# Nanobody substitutions against a Chlorobiaceae anti-sigma factor antagonist

Target, an anti-sigma factor antagonist from Chlorobiaceae: MIISENTFNNITVIALQGTLDARNAPQLKQFNSAGAAANSIVINLSEVDFLDSSGLGAIVSITRLKRSQGGDVILACMNDKVRNVFEITHVYKLFDIYDDVEAATLNAEKKQTSL

Starting nanobody: QVQLVESGGGLVQAGGSLRLSCAASGNLSNIVGMGWYRQTPGSQRELVATIEARNRFDAGNTNYVDSVKGRFTISGDNAKNTVYLQMSSLKPEDTAVYYCNLEKKTSYGWIYKAYWGQGTQVTVSS

The two are predicted to dock like this:
């Protein structure tokens, strides 16, 4: 699994590529995203080909850590396979989820300007 | 599908006022928010003002970027399916293309879809 990081509108965007499963979940959990702990981030899922319960748990774990520090995690661009995992598990209830990365970053920016 | 049509942009001298309008049409169910964003060449779009949707275009909580607080007012009109941005005390720094944004939930009920207008140019001369 490849993890890349970019900044868009002062929002860190983490793009995941490949398979997010039990073999790769630790890589995501150990990833230390750039920026202040209180800033919201976007995870771009457009290049995720496979996601299982271990991969889903890694996303949830990072999100809970980020929220404990005053930030949030917004998700973007799920394919049909990833969407089905979120739907079946009801994990979608934990996130704001967009079909567009720019819209997701703008949602993250709104949360940072809302006091 | 939603269509957004912006109007009201133009050239204005510093200190002047403009009112931008964004007329929405199409499937307007499950709207969660509307807003105005702006972009200058070579930059990414930035937030100007947003409304949380309470009943379609009725304003709930509003939010403004600090640089426009006290000068710009966002509002909505359910009768016209329209969002407005009243801009006053305009400065040259407000020169940009202004984009209307509408967010709604998709038919799946938990993925947000954003719709954008084509933009309207605002130019503030000194």
């Amino acid at each position: 699994m490849i993890i890349s990081e970019n900044t868009f509108n002062n929002i860190t965007v983490i793009a995941l590529q490949g398979t997010l499963d039990a073999r790769n979940a630790p890589q995501l959990k150990q990833f230390n995203s750039a920026g202040a702990a209180a800033n919201s981030i976007v995870i771009n899922l457009s290049e995720v080909d496979f996601l299982d319960s271990s991969g889903l748990g890694a996303i949830v774990s990072i999100t809970r850590l980020k929220r404990s520090q005053g930030g949030d995690v917004i998700l973007a661009c799920m394919n049909d396979k990833v969407r089905n995992v979120f739907e079946i598990t009801h994990v979608y209830k934990l996130f704001d989820i967009y079909d567009d990365v720019e819209a997701a970053t703008l949602n993250a920016e709104k949360k940072q300007t809302s006091l | 599908q939603v269509q957004l049509v912006e109007s009201g942009g133009g050239l204005v001298q510093a200190g002047g006022s403009l009112r931008l309008s964004c007329a929405a049409s199409g499937n307007l169910s499950n709207i969660v928010g509307m807003g105005w964003y702006r972009q200058t060449p070579g930059s990414q779009r930035e937030l100007v003002a947003t409304i949380e949707a309470r009943n379609r275009f009725d304003a709930g909580n509003t939010n403004y970027v600090d640089s426009v607080k006290g000068r710009f007012t966002i509002s909505g009109d359910n009768a016209k399916n329209t969002v407005y941005l009243q801009m006053s005390s305009l400065k040259p720094e407000d020169t940009a293309v202004y984009y209307c944004n509408l967010e709604k939930k998709t038919s799946y009920g938990w993925i947000y879809k954003a719709y954008w207008g084509q933009g309207t140019q605002v130019t503030v001369s000194s």

The site includes the target's loop from Asp96 to Asp99 and helical residues such as Arg83, Glu87, Tyr92, Ala103 and Leu106. The nanobody meets it through CDR3, helped by framework and CDR2 residues. Numbering is sequential along each chain, not an antibody scheme.

All structures and binding changes here are predictions, not measurements. Each mutant is built on and compared with the baseline, the best design so far. Substituted positions are the nanobody's, and their contact partners are the target's.

## Isoleucine in place of Leu28

This CDR1 substitution is computed to be neutral and is not kept. Neither residue makes steady contact with the target.

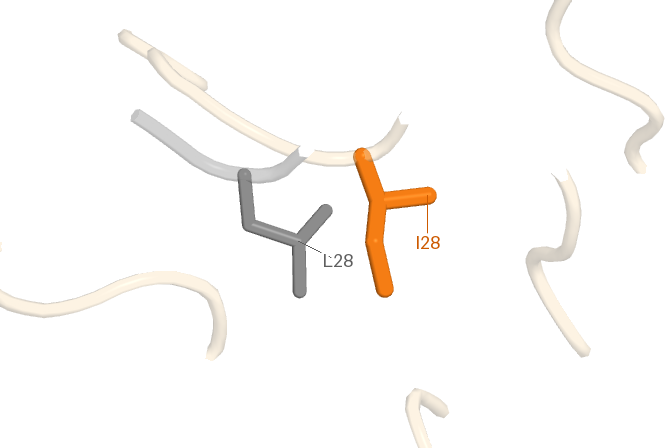
Isoleucine (orange) in place of Leu28 (gray), with no target residue (blue in these close-ups) near enough to draw. Dashes in these pictures mark polar contacts in a single prediction; a bond that most other predictions lack is treated as absent in the text.

## Valine in place of Ile111

Predicted binding is essentially unchanged, so isoleucine stays. This CDR3 side chain lies against Arg83 and Tyr98. The shorter valine keeps Tyr98 and trades Arg83 for Ile97, apparently an even exchange.

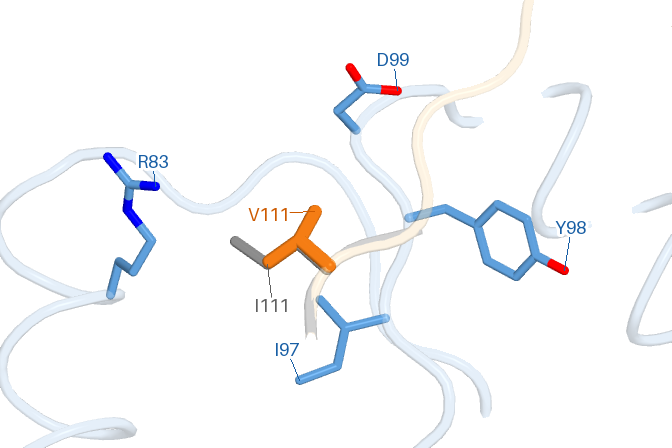
Valine in place of Ile111, with target Arg83, Ile97, Tyr98 and Asp99.

## Glycine in place of Ala114

The result is a large predicted loss. Ala114, in CDR3, only grazes Asp99 and Ala103, yet the mutant cannot be placed reliably on the target. Such light contacts hardly explain this; glycine's flexibility may unsettle the loop.

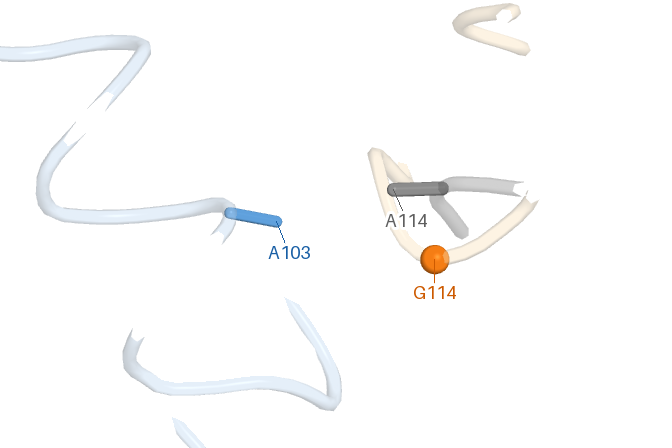
Glycine in place of Ala114, laid onto the baseline's pose, with target Ala103.

## Arginine in place of Tyr112

This mutant brings a predicted gain and becomes the baseline. Tyr112, in CDR3, rests against Asp96 and Tyr98 while its backbone hydrogen-bonds to those of Ile97 and Asp99. Arginine preserves the backbone pairing and Tyr98 contact and forms a salt bridge with Asp96. That charge match probably outweighs the loss of a backbone hydrogen bond from nanobody Arg45 to Asn9.

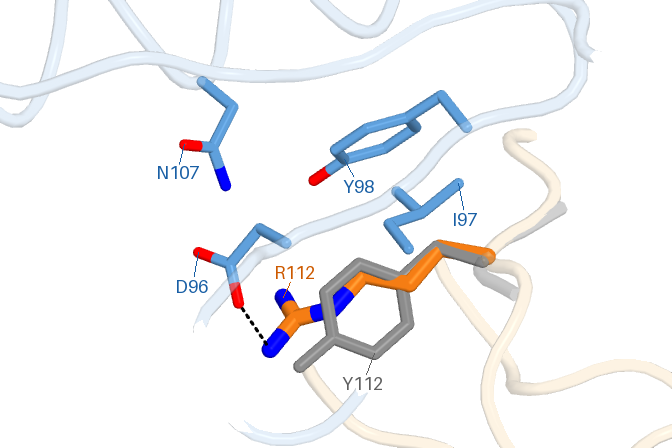
Arginine in place of Tyr112, with target Asp96, Ile97, Tyr98 and Asn107.

## Glutamine in place of Arg112

Glutamine is computed to be unfavorable. The backbone pairing and Tyr98 contact survive, but a neutral amide cannot form the Asp96 salt bridge, which points to charge as arginine's advantage.

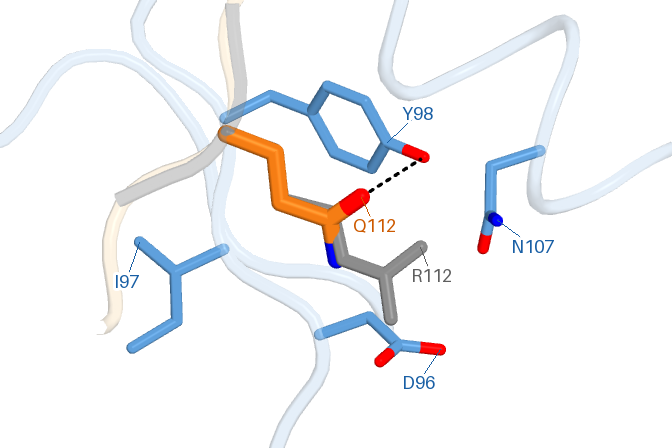
Glutamine in place of Arg112, with target Asp96, Ile97, Tyr98 and Asn107.

## Tyrosine in place of Ile111

A large predicted loss follows. Isoleucine sits against Arg83, Tyr98 and Asp99 in the baseline, whereas the mutant yields no dependable binding geometry. A space that accepts valine may be too tight for a ring.

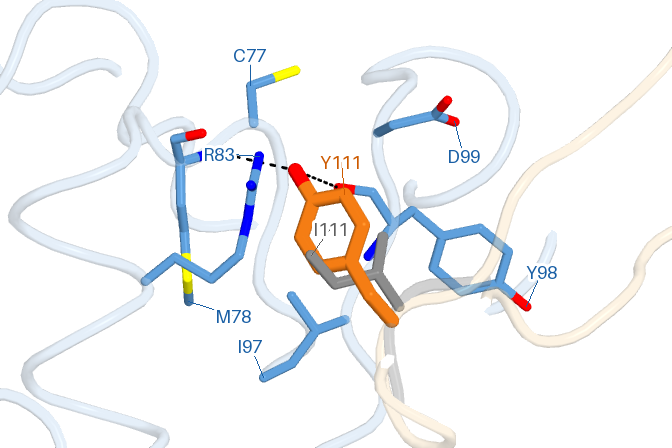
Tyrosine in place of Ile111, with nearby target residues including Arg83, Tyr98 and Asp99.

## Leucine, serine and glutamate in place of Ile111, Arg112 and Lys113

Together these CDR3 substitutions give a predicted loss. Leucine keeps Tyr98 but exchanges Arg83 and Asp99 for Ile97. Serine retains the backbone pairing without the Asp96 salt bridge. Glutamate puts a negative charge beside Asp99, where lysine forms a salt bridge. Poorer charge matching plausibly outweighs new contacts from nanobody Arg45 and Ala114, though no single substitution can be blamed.

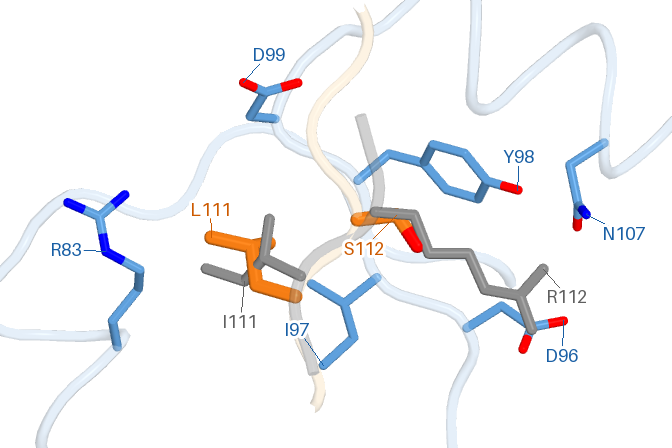
Leucine and serine in place of Ile111 and Arg112, with target residues including Arg83, Asp96 and Asp99.

## Tyrosine in place of Trp110

The substitution is computed to be favorable and joins the baseline. Trp110, in CDR3, spreads across Met78, Arg83, Phe86, Glu87, Tyr92 and Ile97. Tyrosine touches only Glu87, Tyr92 and Ile97, and nanobody Ile111 loses its packing with Arg83 and Tyr98. However, tyrosine hydrogen-bonds to Glu87, and this well-placed polar contact seems to matter more than broad coverage.

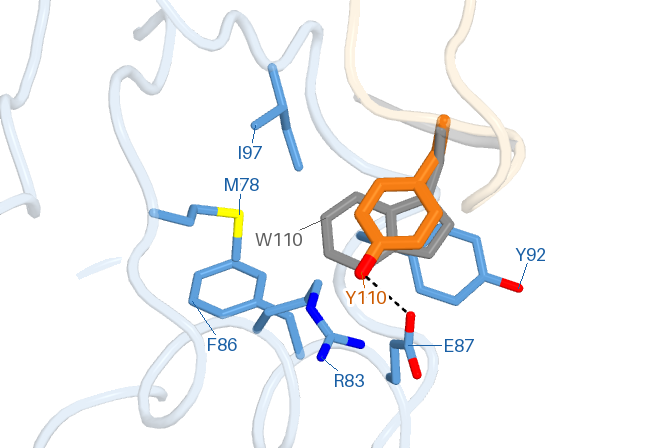
Tyrosine in place of Trp110, with target Met78, Arg83, Phe86, Glu87, Tyr92 and Ile97.

## Valine in place of Met34

No appreciable change is predicted, and methionine stays. This CDR1 position has no lasting target contact with either side chain.

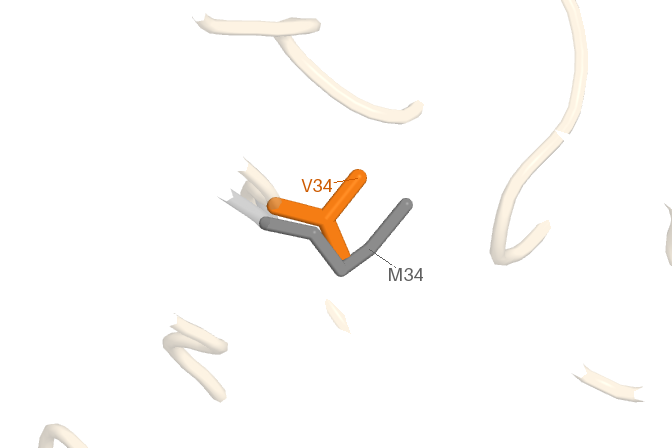
Valine in place of Met34, with no target residue near enough to draw.

## Alanine in place of Tyr110

Alanine is computed to be strongly unfavorable. It reaches only Tyr92, giving up Glu87 and Ile97. Although nanobody Ile111 regains Arg83, Tyr108 leaves that residue and Arg112 loses its backbone bond to Asp99. The ring therefore appears to steady its neighbors too.

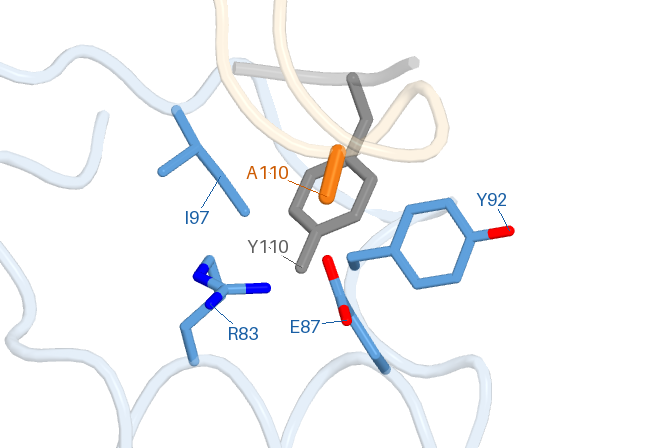
Alanine in place of Tyr110, with target Arg83, Glu87, Tyr92 and Ile97.

## Leucine in place of Arg112

Here the outcome is a predicted loss, and arginine stays. Like glutamine, leucine maintains the backbone pairing and Tyr98 contact but offers Asp96 no opposite charge. A new hydrogen bond from nanobody Gln44 to Asn10 evidently does not compensate.

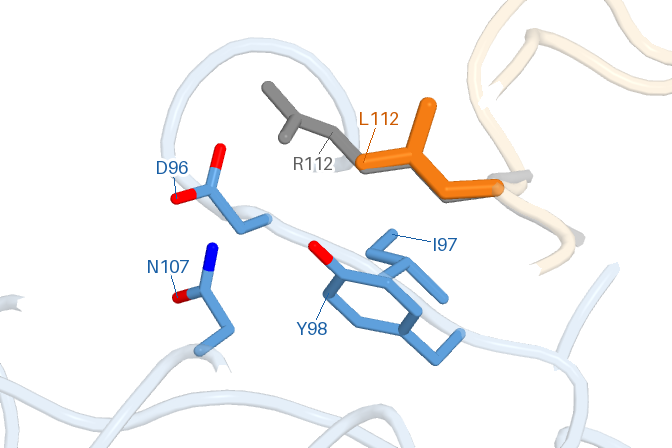
Leucine in place of Arg112, with target Asp96, Ile97, Tyr98 and Asn107.

## Asparagine in place of Lys113

This substitution is computed to be unfavorable. Lysine's salt bridge with Asp99 becomes a hydrogen bond. Among other contact shifts, nanobody Arg112 also loses its bridge to Asp96, so the cost may come partly from the neighboring position.

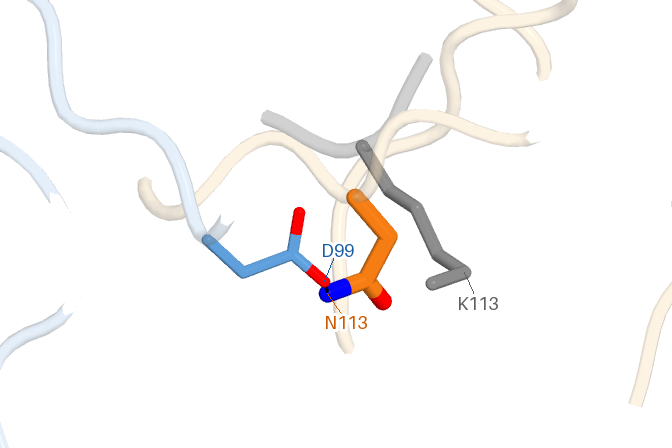
Asparagine in place of Lys113, with target Asp99.

## Leucine in place of Tyr110

Leucine produces a predicted loss, milder than alanine's. It lies against Arg83, Glu87 and Tyr92 but lacks tyrosine's Glu87 hydrogen bond and Ile97 contact. Nanobody Ile111 again picks up Arg83 as Tyr108 releases it. Hydrophobic bulk seems to supply only part of what tyrosine offers.

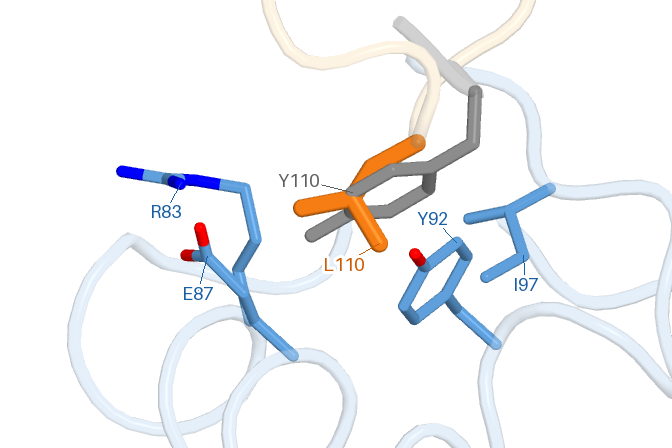
Leucine in place of Tyr110, with target Arg83, Glu87, Tyr92 and Ile97.

## Leucine in place of Ala114

A predicted gain makes this mutant the baseline. Where alanine merely brushes Asp99 and Ala103, leucine settles against Ala103. The small target residue presumably leaves nonpolar space for a larger side chain to fill.

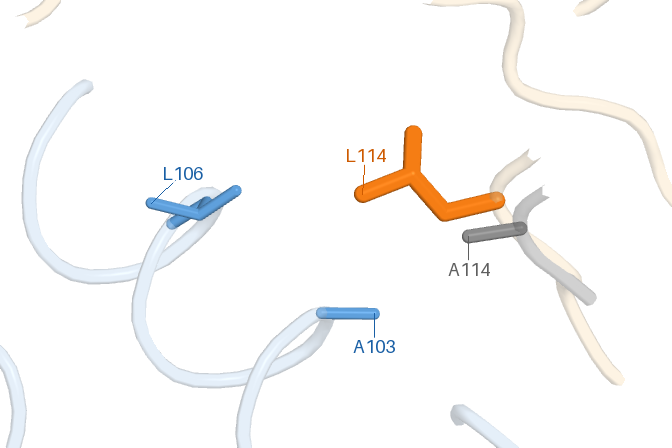
Leucine in place of Ala114, with target Ala103 and Leu106.

## Arginine in place of Tyr110

The mutant shows a large predicted loss. Arginine forms a salt bridge with Glu87 and still touches Tyr92, but Ile97 is lost. Nanobody Tyr108 also parts from Arg83, and Ile111 from Asp99. A flexible cation probably suits this partly hydrophobic patch poorly, especially with the target's Arg83 nearby.

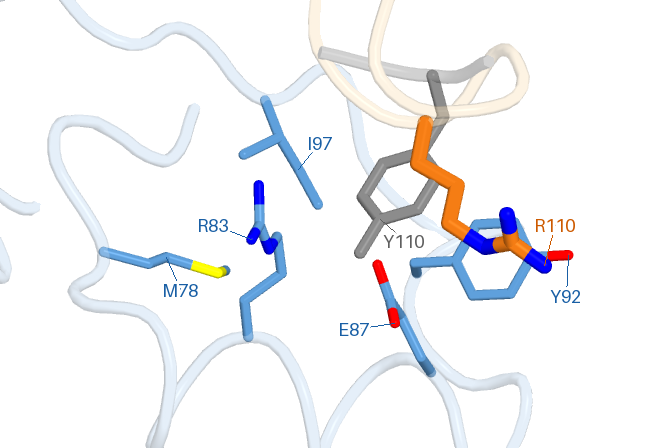
Arginine in place of Tyr110, with target Met78, Arg83, Glu87, Tyr92 and Ile97.

## Tryptophan in place of Tyr108

Tryptophan is computed to be unfavorable at this CDR3 position. Both rings rest against Arg83, but only tyrosine hydrogen-bonds to it in this comparison, which may account for the difference.

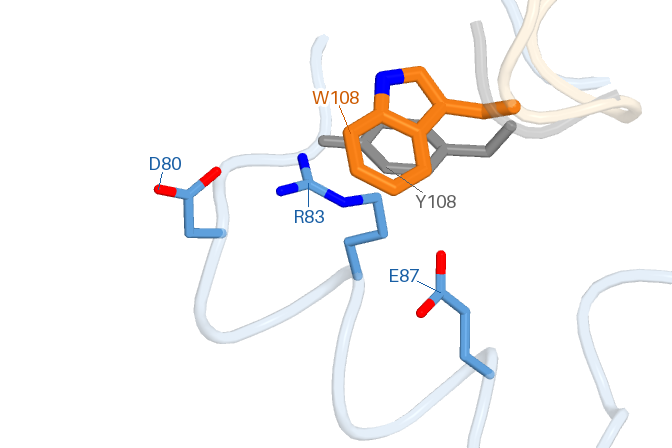
Tryptophan in place of Tyr108, with target Asp80, Arg83 and Glu87.

## Glycine, valine and histidine in place of Asn55, Glu103 and Lys113

The combination gives a predicted gain and is kept. Position 55, in CDR2, has no steady target contact before or after. In CDR3, valine stays against Tyr98 without glutamate's hydrogen bond, and histidine hydrogen-bonds to Asp99 where lysine forms a salt bridge.

Nanobody Arg112 gains a hydrogen bond to Tyr98, while Leu47 leaves Lys110, Ile111 leaves Ile97 and Tyr108 loses its hydrogen bond to Arg83. Removing a negative charge near an acidic loop could help, but the contacts do not clearly explain the gain, and no substitution can be credited alone.

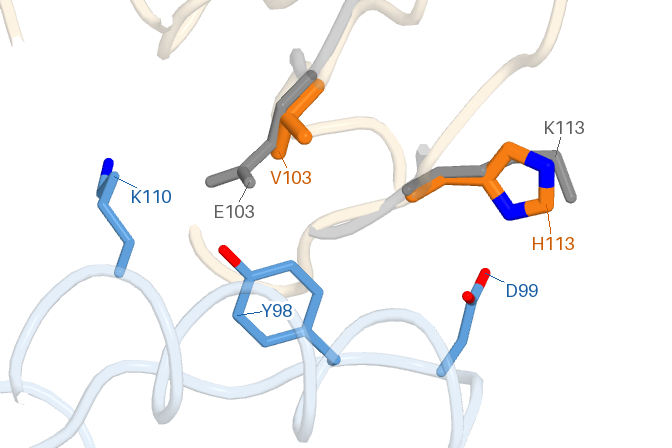
Valine and histidine in place of Glu103 and Lys113, with target Tyr98, Asp99 and Lys110.

## The resulting design

The best design overall carries Gly55, Val103, Tyr110, Arg112, His113 and Leu114. Its modelled interface is confident and represents a large predicted gain over the start.

Final nanobody: QVQLVESGGGLVQAGGSLRLSCAASGNLSNIVGMGWYRQTPGSQRELVATIEARGRFDAGNTNYVDSVKGRFTISGDNAKNTVYLQMSSLKPEDTAVYYCNLVKKTSYGYIRHLYWGQGTQVTVSS

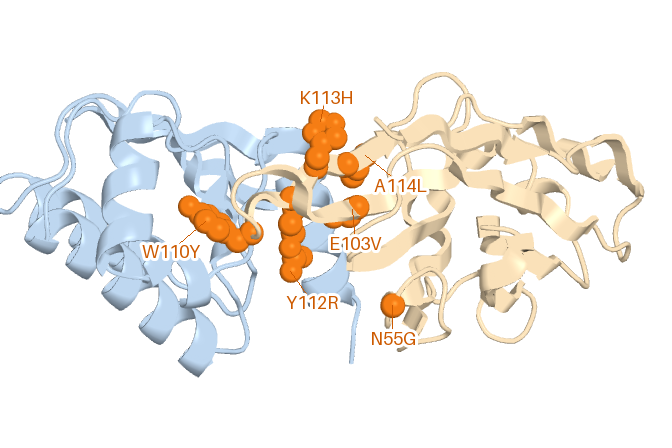
The final complex, with the target pale blue, the nanobody pale orange and the substituted side chains as orange spheres.

## What the target wants from a binder

The predictions favor a CDR3 that pairs its backbone with target Ile97 and Asp99 at position 112, where arginine also bridges to Asp96. At 110 they favor tyrosine, combining packing against Tyr92 and Ile97 with a hydrogen bond to Glu87.

Around these anchors, they favor tyrosine at 108 against Arg83, isoleucine or valine at 111, and leucine at 114 against Ala103. Position 113 faces Asp99 and suits lysine or, alongside Gly55 and Val103, histidine. Nanobody Val103 touches Tyr98, Tyr37 and Trp116 cover Leu106, and Thr50 meets Lys110.

The predictions argue most strongly against glycine at 114, tyrosine at 111, and alanine or arginine at 110. Uncharged residues at 112, leucine at 110, tryptophan at 108 and asparagine at 113 also fare worse, and glutamate beside Asp99 is suspect. The conservative CDR1 substitutions make little predicted difference.